# Shaping a minibinder against a Clp protease subunit

The target is the proteolytic subunit of the ATP-dependent Clp protease from Coriobacteriales. The site combines a partly hydrophobic helix face with neighbouring loops that offer backbone groups and charged side chains.

Target sequence: MDTNHSPIISPLTMRESARGITLTSIYDEMLARRELSVMGNIETPMAHDLCQQIRLLDATDPSRPITIFVASAGGSVRSGLAIYDAMRLASCPIRTVCLEFAASMGAVIFMGGDDCRMAPHAELMIHDPLIPQGAGGSALALQETSRRLMQTRKTLTQILSDRSGLTPKRIQSLTAKDTYLSAERAVELGFAHEILSTTKEVAHV

Starting binder, 74 residues: MTDAEVFEKLKATFFRLKAAQRVKDYWGGLLAKTPPGSPDYPELARRLEAAKQEFYAAKDAFFPVAEEFFERQS

Predicted complex (target, then binder):
């Protein structure tokens, strides 16, 4: 009974030239167009690859935008913040696009764009960080876990506040529960900038 | 409150939060594996919703206490 690791299988495309047929992954074709994806669970291998791709594209042409498609329910805070920081440190403009769903750290990454766009039926979800699995029960472990949870909440609250323009208190009120935001509500609150209005506007080359 | 009283409250609210999160994750996991047409689905959904409400209440109790406890240590 085999389990796949992270999704590493890419569709192949065919490219024909005078030298014959070359097979490339669709993700390699998208990379050539400066189009990246945050898809599925956010974890260290994904974050490492995305950070390197952002750095490469930014160094290659710091004036052309990078487009990042986000379809993630979240994952590791540390990994998500690494991606977010890479986006914020890039010289080139960053466009993020949520076509389906961006939740938790996925929503944070989505909001890291300079230009954040949502499909009309896409949704964001924001909430407070969770206690890590396996957190210990000793007095020292309890204090350390509590300290880290408070610090993480403060960090994420400030990011959401900075990106939306809402106060940290207003953000904390929203993240106290799992808060689902339609594309329209996300724009009203400042979490997104634009709703894609026609089929021709998605990921234009 | 004394420093000792704040620490006891931190412990109590932390364990409440940890327990509430585990219960929420348990019912969430079961519901995710259950087809929506299953006879079990409505009861699992009710249990998950109740677990979420306790989880939110536990967060509301925990974070102010944690903030006060660590402010006193500065």
């Amino acid at each position: 009974m085999d389990t796949n690791h992270s999704p590493i299988i890419s569709p192949l495309t065919m490219r024909e030239s005078a030298r014959g047929i070359t097979l490339t992954s669709i993700y390699d074709e998208m990379l050539a167009r400066r189009e990246l994806s945050v898809m599925g669970n956010i974890e260290t291998p994904m974050a490492h690859d995305l950070c390197q791709q952002i750095r490469l594209l930014d160094a290659t042409d710091p004036s052309r935008p990078i487009t990042i498609f986000v379809a993630s329910a979240g994952g590791s805070v540390r990994s998500g913040l690494a991606i977010y920081d890479a986006m914020r440190l890039a010289s080139c403009p960053i466009r993020t696009v949520c076509l389906e769903f961006a939740a938790s750290m996925g929503a944070v990454i989505f909001m890291g764009g300079d230009d954040c766009r949502m499909a009309p039926h896409a949704e964001l979800m924001i909430h407070d960080p969770l206690i890590p699995q396996g957190a210990g029960g000793s007095a020292l472990a309890l204090q350390e876990t509590s300290r880290r949870l408070m610090q993480t909440r403060k960090t994420l609250t400030q990011i959401l506040s900075d990106r939306s323009g809402l106060t940290p208190k207003r953000i904390q009120s929203l993240t106290a529960k799992d808060t689902y935001l339609s594309a329209e509500r996300a724009v009203e609150l400042g979490f997104a900038h634009e709703i894609l209005s026609t089929t021709k506007e998605v990921a234009h080359v | 409150m004394t420093d000792a009283e704040v620490f006891e409250k931190l412990k109590a609210t932390f364990f409440r939060l940890k327990a509430a999160q585990r219960v929420k994750d348990y019912w969430g996991g079961l519901l995710a594996k259950t087809p929506p047409g299953s006879p079990d689905y409505p009861e699992l959904a009710r249990r998950l919703e109740a677990a979420k409400q306790e989880f939110y209440a536990a967060k509301d109790a925990f974070f102010p206490v944690a903030e006060e406890f660590f402010e006193r240590q500065s």

Binder helix 1 lies mainly against target L130, I131 and L142. Helix 2 covers target S146, L149 and M150 and reaches D128, A176 and K177. All structures and effects on binding here are computed predictions, with nothing measured. Each variant is made from, and compared with, the parent sequence, meaning the best design so far.

## 1. K59Q

Q: K59, on binder helix 2, forms a salt bridge with target D128 and hydrogen bonds to the backbone of T175 and A176. Is K59Q predicted to strengthen or weaken binding?

A: It is predicted to strengthen it, and K59Q enters the parent sequence. Q59 keeps only the bond to target A176. The salt bridge appears dispensable, perhaps because a neutral amide is easier to bury against backbone than a charge.

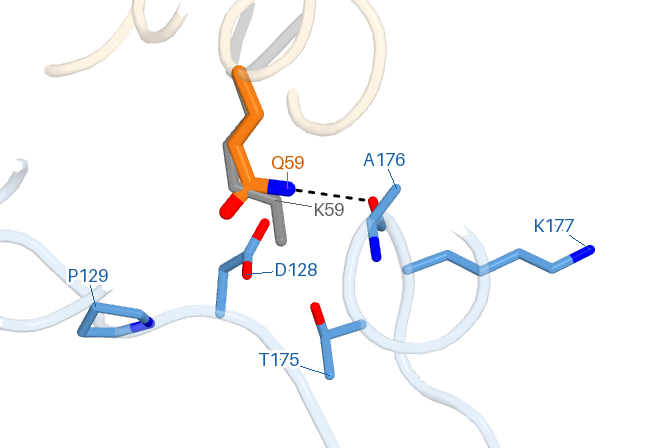
K59Q near target D128, T175 and A176, with the old side chain gray, the new one orange and target residues blue. The close-ups each come from a single predicted structure, whose polar contacts are dashed; the discussion ignores those that don't recur across predictions.

## 2. F55G+F62D

Q: On binder helix 2, F55 rests against target L130, and F62 against target S146 and L149. Is F55G+F62D worth synthesizing for tighter binding?

A: No, it is predicted to bind far worse, and the parent sequence stays. The binder cannot be placed reliably on the target. Losing two rings and putting a charge beside a leucine probably undermines hydrophobic packing, though neither change is tested alone.

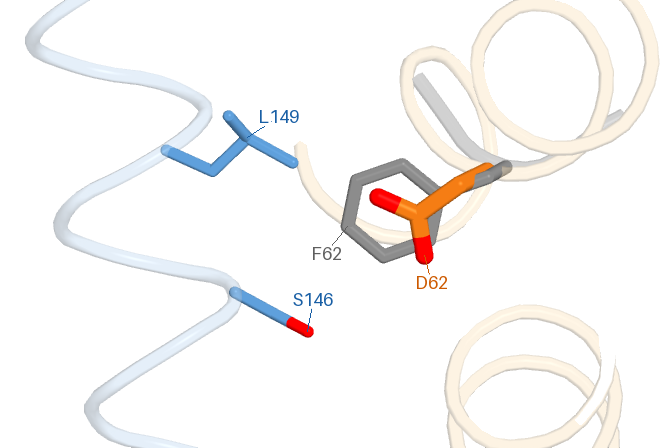
F62D beside target S146 and L149.

## 3. Q21W

Q: Q21, on binder helix 1, touches target L130 and I131 and hydrogen bonds to the I131 backbone. Weaker or stronger: the binder with Q21W?

A: Far weaker in the prediction, so the change is dropped. W21 touches only target L130, and binder K18 also loses contact with target I131. The bulky indole seems unable to replace the amide's backbone bond and may push the loop away.

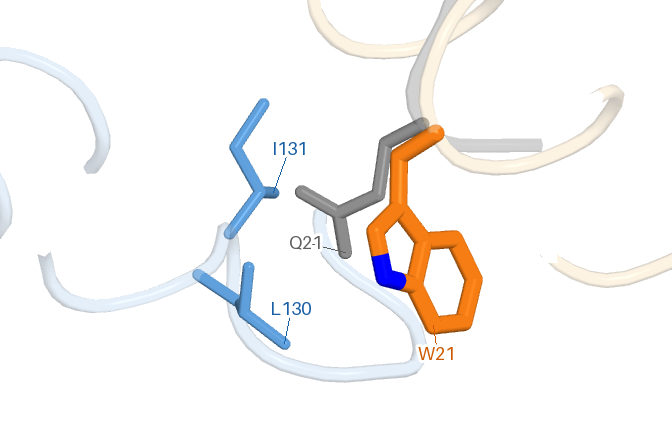
Q21W beside target L130 and I131.

## 4. E67L+F70V

Q: On binder helix 2, E67 touches target M150 and pairs with R153, while F70 covers target S146, R147 and M150. Should E67L+F70V bind less or more avidly than the parent sequence?

A: Less avidly, as modelled, and neither change is kept. Both new residues touch only target M150, although binder F7 and F15 gain contacts with target A139 and G137, respectively. The lost salt bridge, the smaller side chain at 70, or both could be responsible.

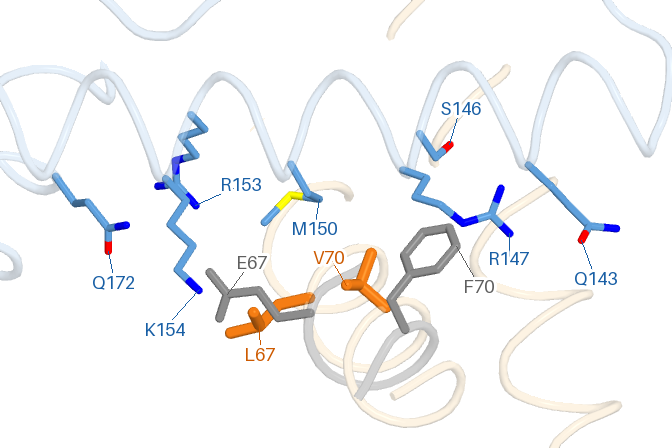
E67L+F70V near target S146, R147, M150 and R153.

## 5. Y56F+F62Y+F63Y

Q: On binder helix 2, Y56 lies against target K177 and hydrogen bonds to the D178 backbone. F62 touches target S146 and L149, and F63 touches target D128, L149, M150 and R153. Is Y56F+F62Y+F63Y predicted to strengthen or weaken binding?

A: It is predicted to weaken it, so the parent sequence stands. F56 loses the backbone bond, Y62 gains hydrogen bonds to target S146, and Y63 loses target L149. Binder F7 also leaves target Q143. The new bonds apparently do not make up for the losses.

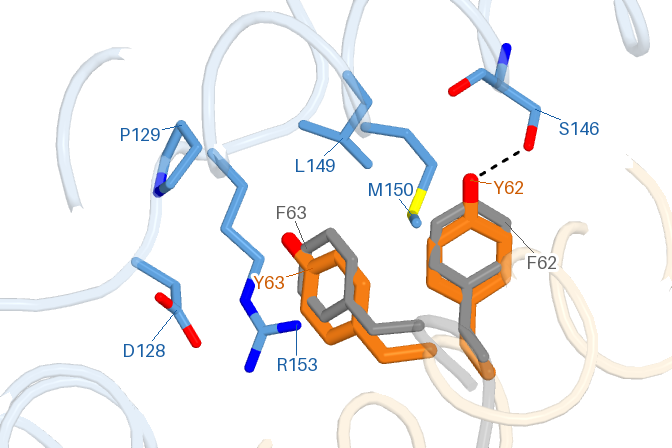
F62Y+F63Y near target S146, L149, M150 and R153.

## 6. Y56T

Q: Binder Y56 spans target K177 and the D178 backbone. Is Y56T worth making if the goal is tighter binding?

A: No, it is expected to bind worse and is set aside. T56 only grazes target A176 and K177. This single change shows that tyrosine matters here, probably because it is long enough both to pack and to deliver a hydroxyl to the backbone.

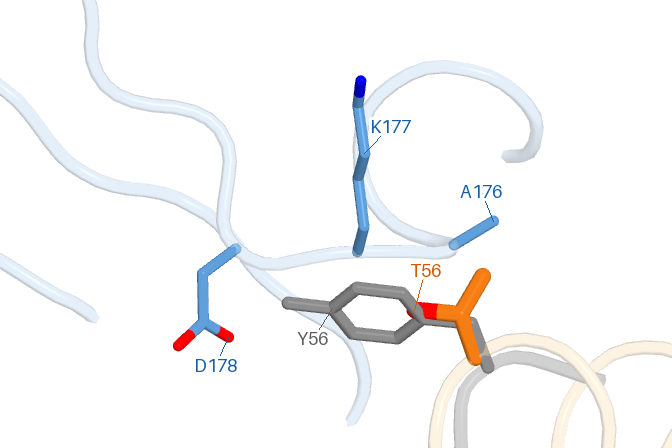
Y56T beside target A176, K177 and D178.

## 7. K11L+F70S

Q: K11, on binder helix 1, leans on target L142, and binder F70 covers target S146, R147 and M150. Weaker or stronger: the binder with K11L+F70S?

A: Predicted binding is far weaker, and the variant is discarded. L11 merely brushes target A139 and L142, as S70 does target M150. Binder L10 loses target L142, and binder E67 loses target M150 and R153. Packing seems to loosen along both helices, with neither change singled out.

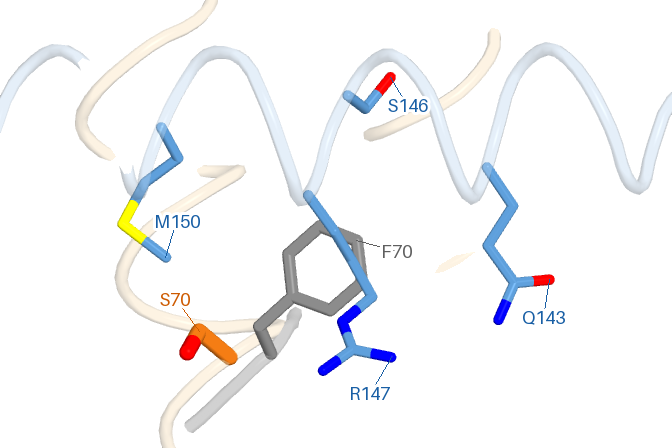
F70S near target Q143, S146, R147 and M150.

## 8. L10M+K24R+F69H

Q: On binder helix 1, L10 touches target L142 and S146, while K24 has no lasting contact. F69, on helix 2, touches target Q143. Would L10M+K24R+F69H bind less or more avidly than the parent sequence?

A: More avidly, by prediction, and all three changes carry forward. M10 touches target S146, R24 just reaches target L130 and D178, and H69 hydrogen bonds to target Q143. Binder E67 loses target M150 and R153. Giving the glutamine a polar partner may help, but the gain belongs to the set.

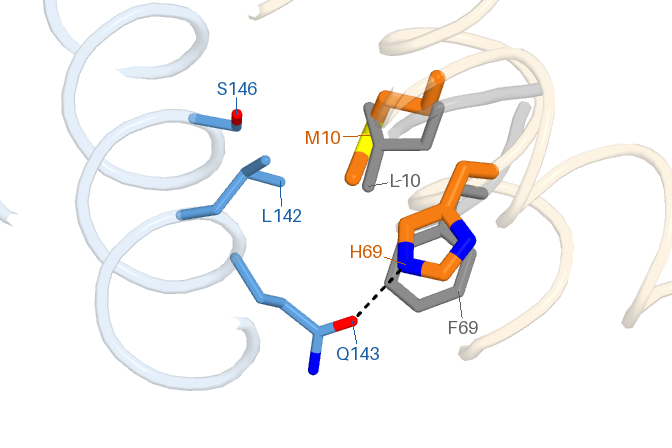
L10M+F69H near target L142, Q143 and S146.

## 9. Y56K+A66M

Q: On binder helix 2, Y56 engages target K177 and D178, and A66 sits against target M150. Is Y56K+A66M predicted to strengthen or weaken binding?

A: It is predicted to weaken it greatly, and neither change stays. K56 touches target A176 and K177 and bonds to the backbone of A176 instead of D178. M66 spreads over target S146, L149 and M150. Binder Q59, F62 and F63 lose target A176, S146 and L149, respectively, suggesting that the new side chains displace their own neighbours.

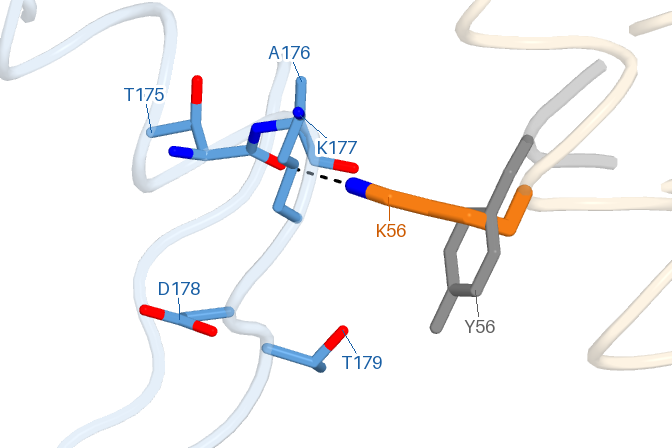
Y56K near target A176, K177 and D178.

## 10. K11A+R24H+Y56V

Q: Binder K11 touches target L142, R24 skims target L130 and D178, and Y56 engages target K177 and D178. Is K11A+R24H+Y56V worth synthesizing for tighter binding?

A: No, its computed binding is far worse, so the parent sequence holds. A11 still touches target L142, and binder F7 joins it, but H24 finds no stable partner and V56 hardly reaches target K177. Binder Q59 loses its bond to target A176. Removing the tyrosine probably contributes, given Y56T.

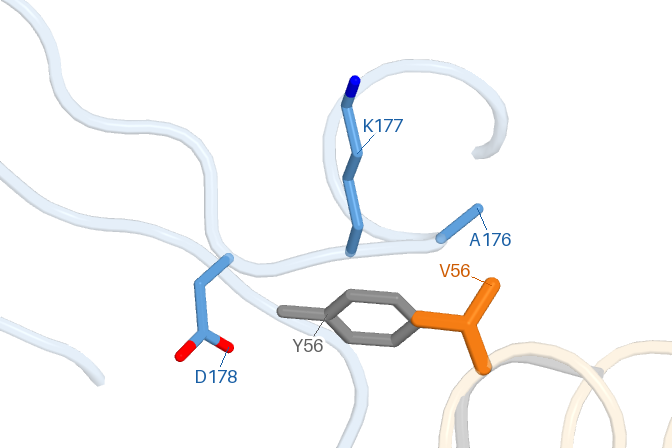
Y56V beside target A176, K177 and D178.

## 11. L17F

Q: L17, on binder helix 1, rests on target I131. Weaker or stronger: the binder with L17F?

A: Weaker, as modelled, so leucine stays. F17 still touches target I131, and binder E67 regains target M150. The contacts do not explain the decline.

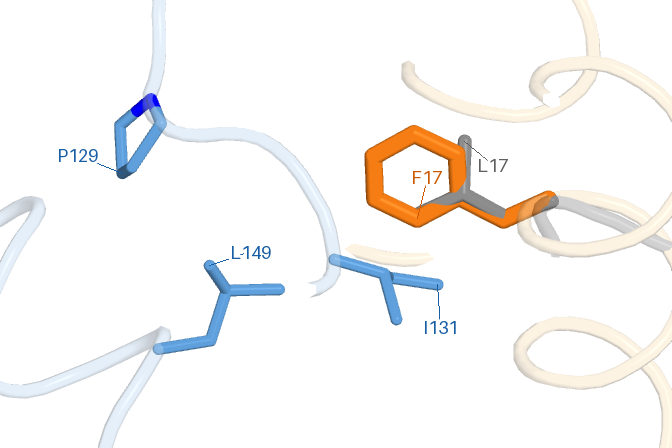
L17F near target P129, I131 and L149.

## 12. F15H+F55H

Q: F15, on binder helix 1, touches target L142, and F55, on helix 2, touches target L130. May I ask whether F15H+F55H should bind less or more avidly than the parent sequence?

A: It is predicted to bind more avidly, and both changes are adopted. H15 keeps target L142, H55 only brushes target L130, and binder R24 gains a salt bridge with target D178. The benefit may be indirect, through that bridge, and cannot be assigned to either histidine.

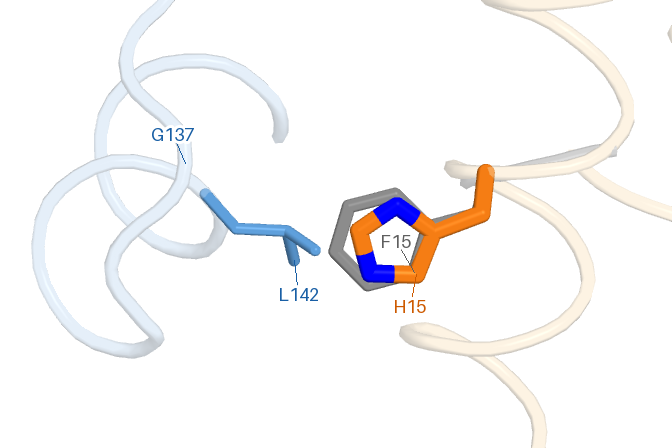
F15H beside target G137 and L142.

## 13. F14M+F62A+F63S

Q: F14, on binder helix 1, nests among target I131, L142 and T145. Binder F62 and F63 together cover target D128, S146, L149, M150 and R153. Is F14M+F62A+F63S predicted to strengthen or weaken binding?

A: It is predicted to weaken it sharply and is not kept. No dependable bound arrangement emerges. Removing three rings at once probably strips out the hydrophobic centre of the interface.

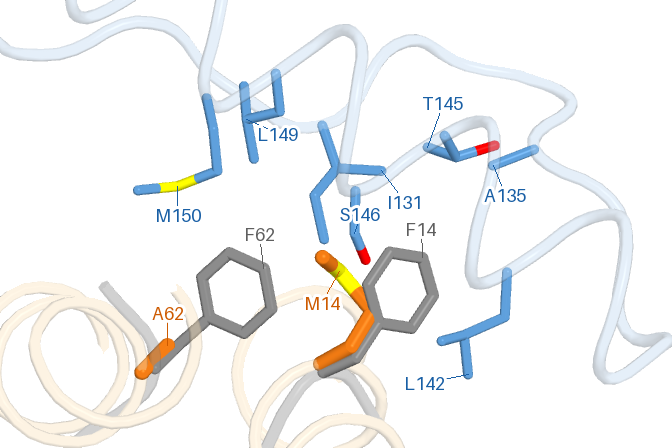
F14M+F62A laid onto the earlier design's pose, near target I131, L142, S146 and L149.

## 14. Q21M

Q: Binder Q21 touches target L130 and I131 and bonds to the I131 backbone. Is Q21M worth making for tighter binding?

A: No, it is expected to bind worse, and glutamine remains. M21 keeps both packing contacts but lacks the hydrogen bond, while binder Q73 gains one to target R147. Together with Q21W, this suggests that the backbone bond is what makes glutamine valuable here.

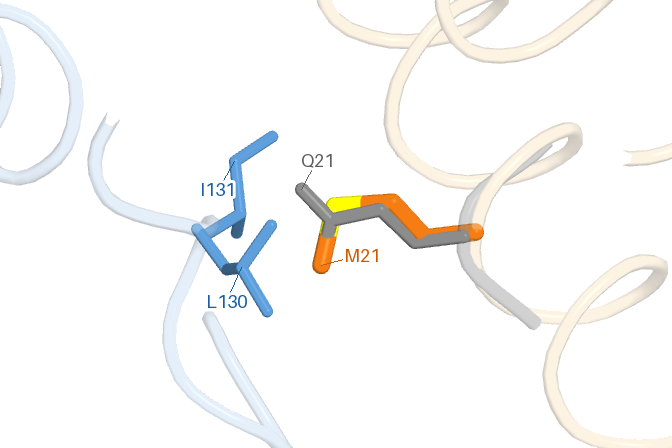
Q21M beside target L130 and I131.

## 15. R24Q+F63Y

Q: Binder R24 forms a salt bridge with target D178, and F63 touches target D128, L149, M150 and R153. Weaker or stronger: the binder with R24Q+F63Y?

A: Weaker in the prediction, leaving the parent sequence as it is. Q24 scarcely reaches target D178, Y63 loses target D128, and binder E67 picks up target M150. The missing charge pair, the added hydroxyl, or both may account for it.

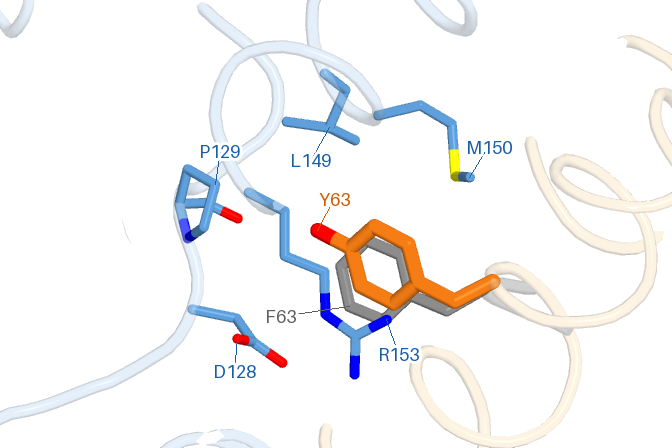
F63Y near target D128, L149, M150 and R153.

## 16. F14S+Q59I+F62L

Q: Binder F14 touches target I131, L142 and T145, Q59 bonds to the target A176 backbone, and F62 touches target S146 and L149. Should F14S+Q59I+F62L bind less or more avidly than the parent sequence?

A: Far less avidly, by computation, and the variant is dropped. The binder settles in a different pose, with S14 at target S63 and P93, I59 at target D115 and H193, and L62 at target P65 and P93. These contacts more likely reflect lost anchoring than a useful second site.

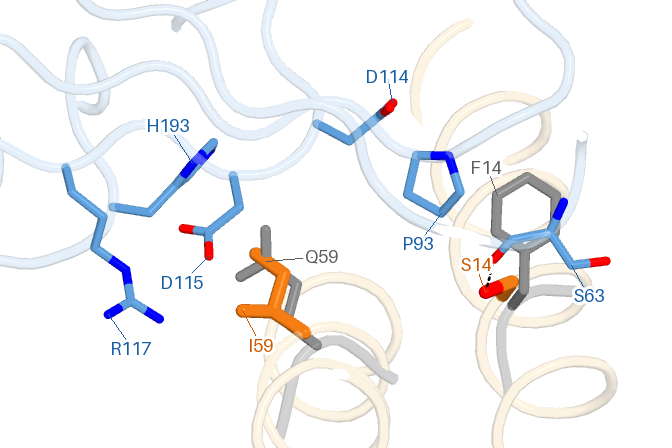
F14S+Q59I with the old binder laid onto the new pose, near target S63, P93, D115 and H193.

## What this target wants from a binder

The best design is variant 12, which carries L10M+F15H+K24R+F55H+K59Q+F69H. It is predicted to bind far better than the start, with a confidently modelled interface.

Final sequence: MTDAEVFEKMKATFHRLKAAQRVRDYWGGLLAKTPPGSPDYPELARRLEAAKQEHYAAQDAFFPVAEEHFERQS

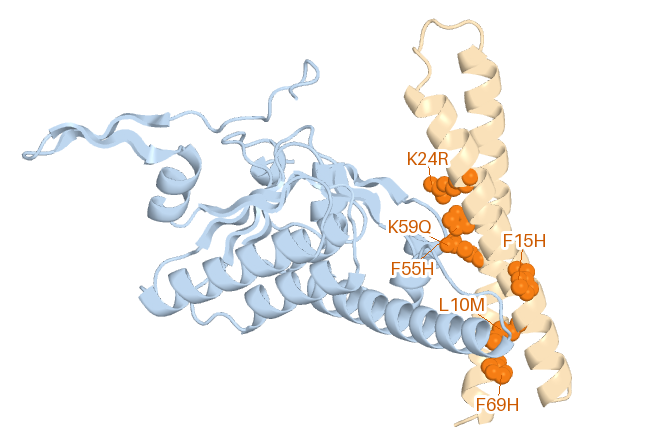
The whole final complex, with the target pale blue, the binder pale orange and side chains that differ from the start as orange spheres.

The predictions favor a core of phenylalanines: binder F14 against target I131, L142 and T145, and binder F62, F63 and F70 along the target helix around S146, L149 and M150. Every variant that replaces one fares worse, even with tyrosine, although each also carries other changes.

Around that core, they favor side chains that hydrogen bond to the target backbone: binder Q21 to target I131, Y56 to target D178 and Q59 to target A176. Single changes support all three residues, as well as leucine over phenylalanine at binder position 17.

At the edges, they favor binder R24 paired with target D178 and binder H69 bonded to target Q143, along with binder M10, H15 and H55, all supported only in combination.

The predictions argue against shrinking or charging the aromatic core, trading the backbone bonds at binder positions 21 and 56 for packing alone, and possibly adding bulk at binder A66.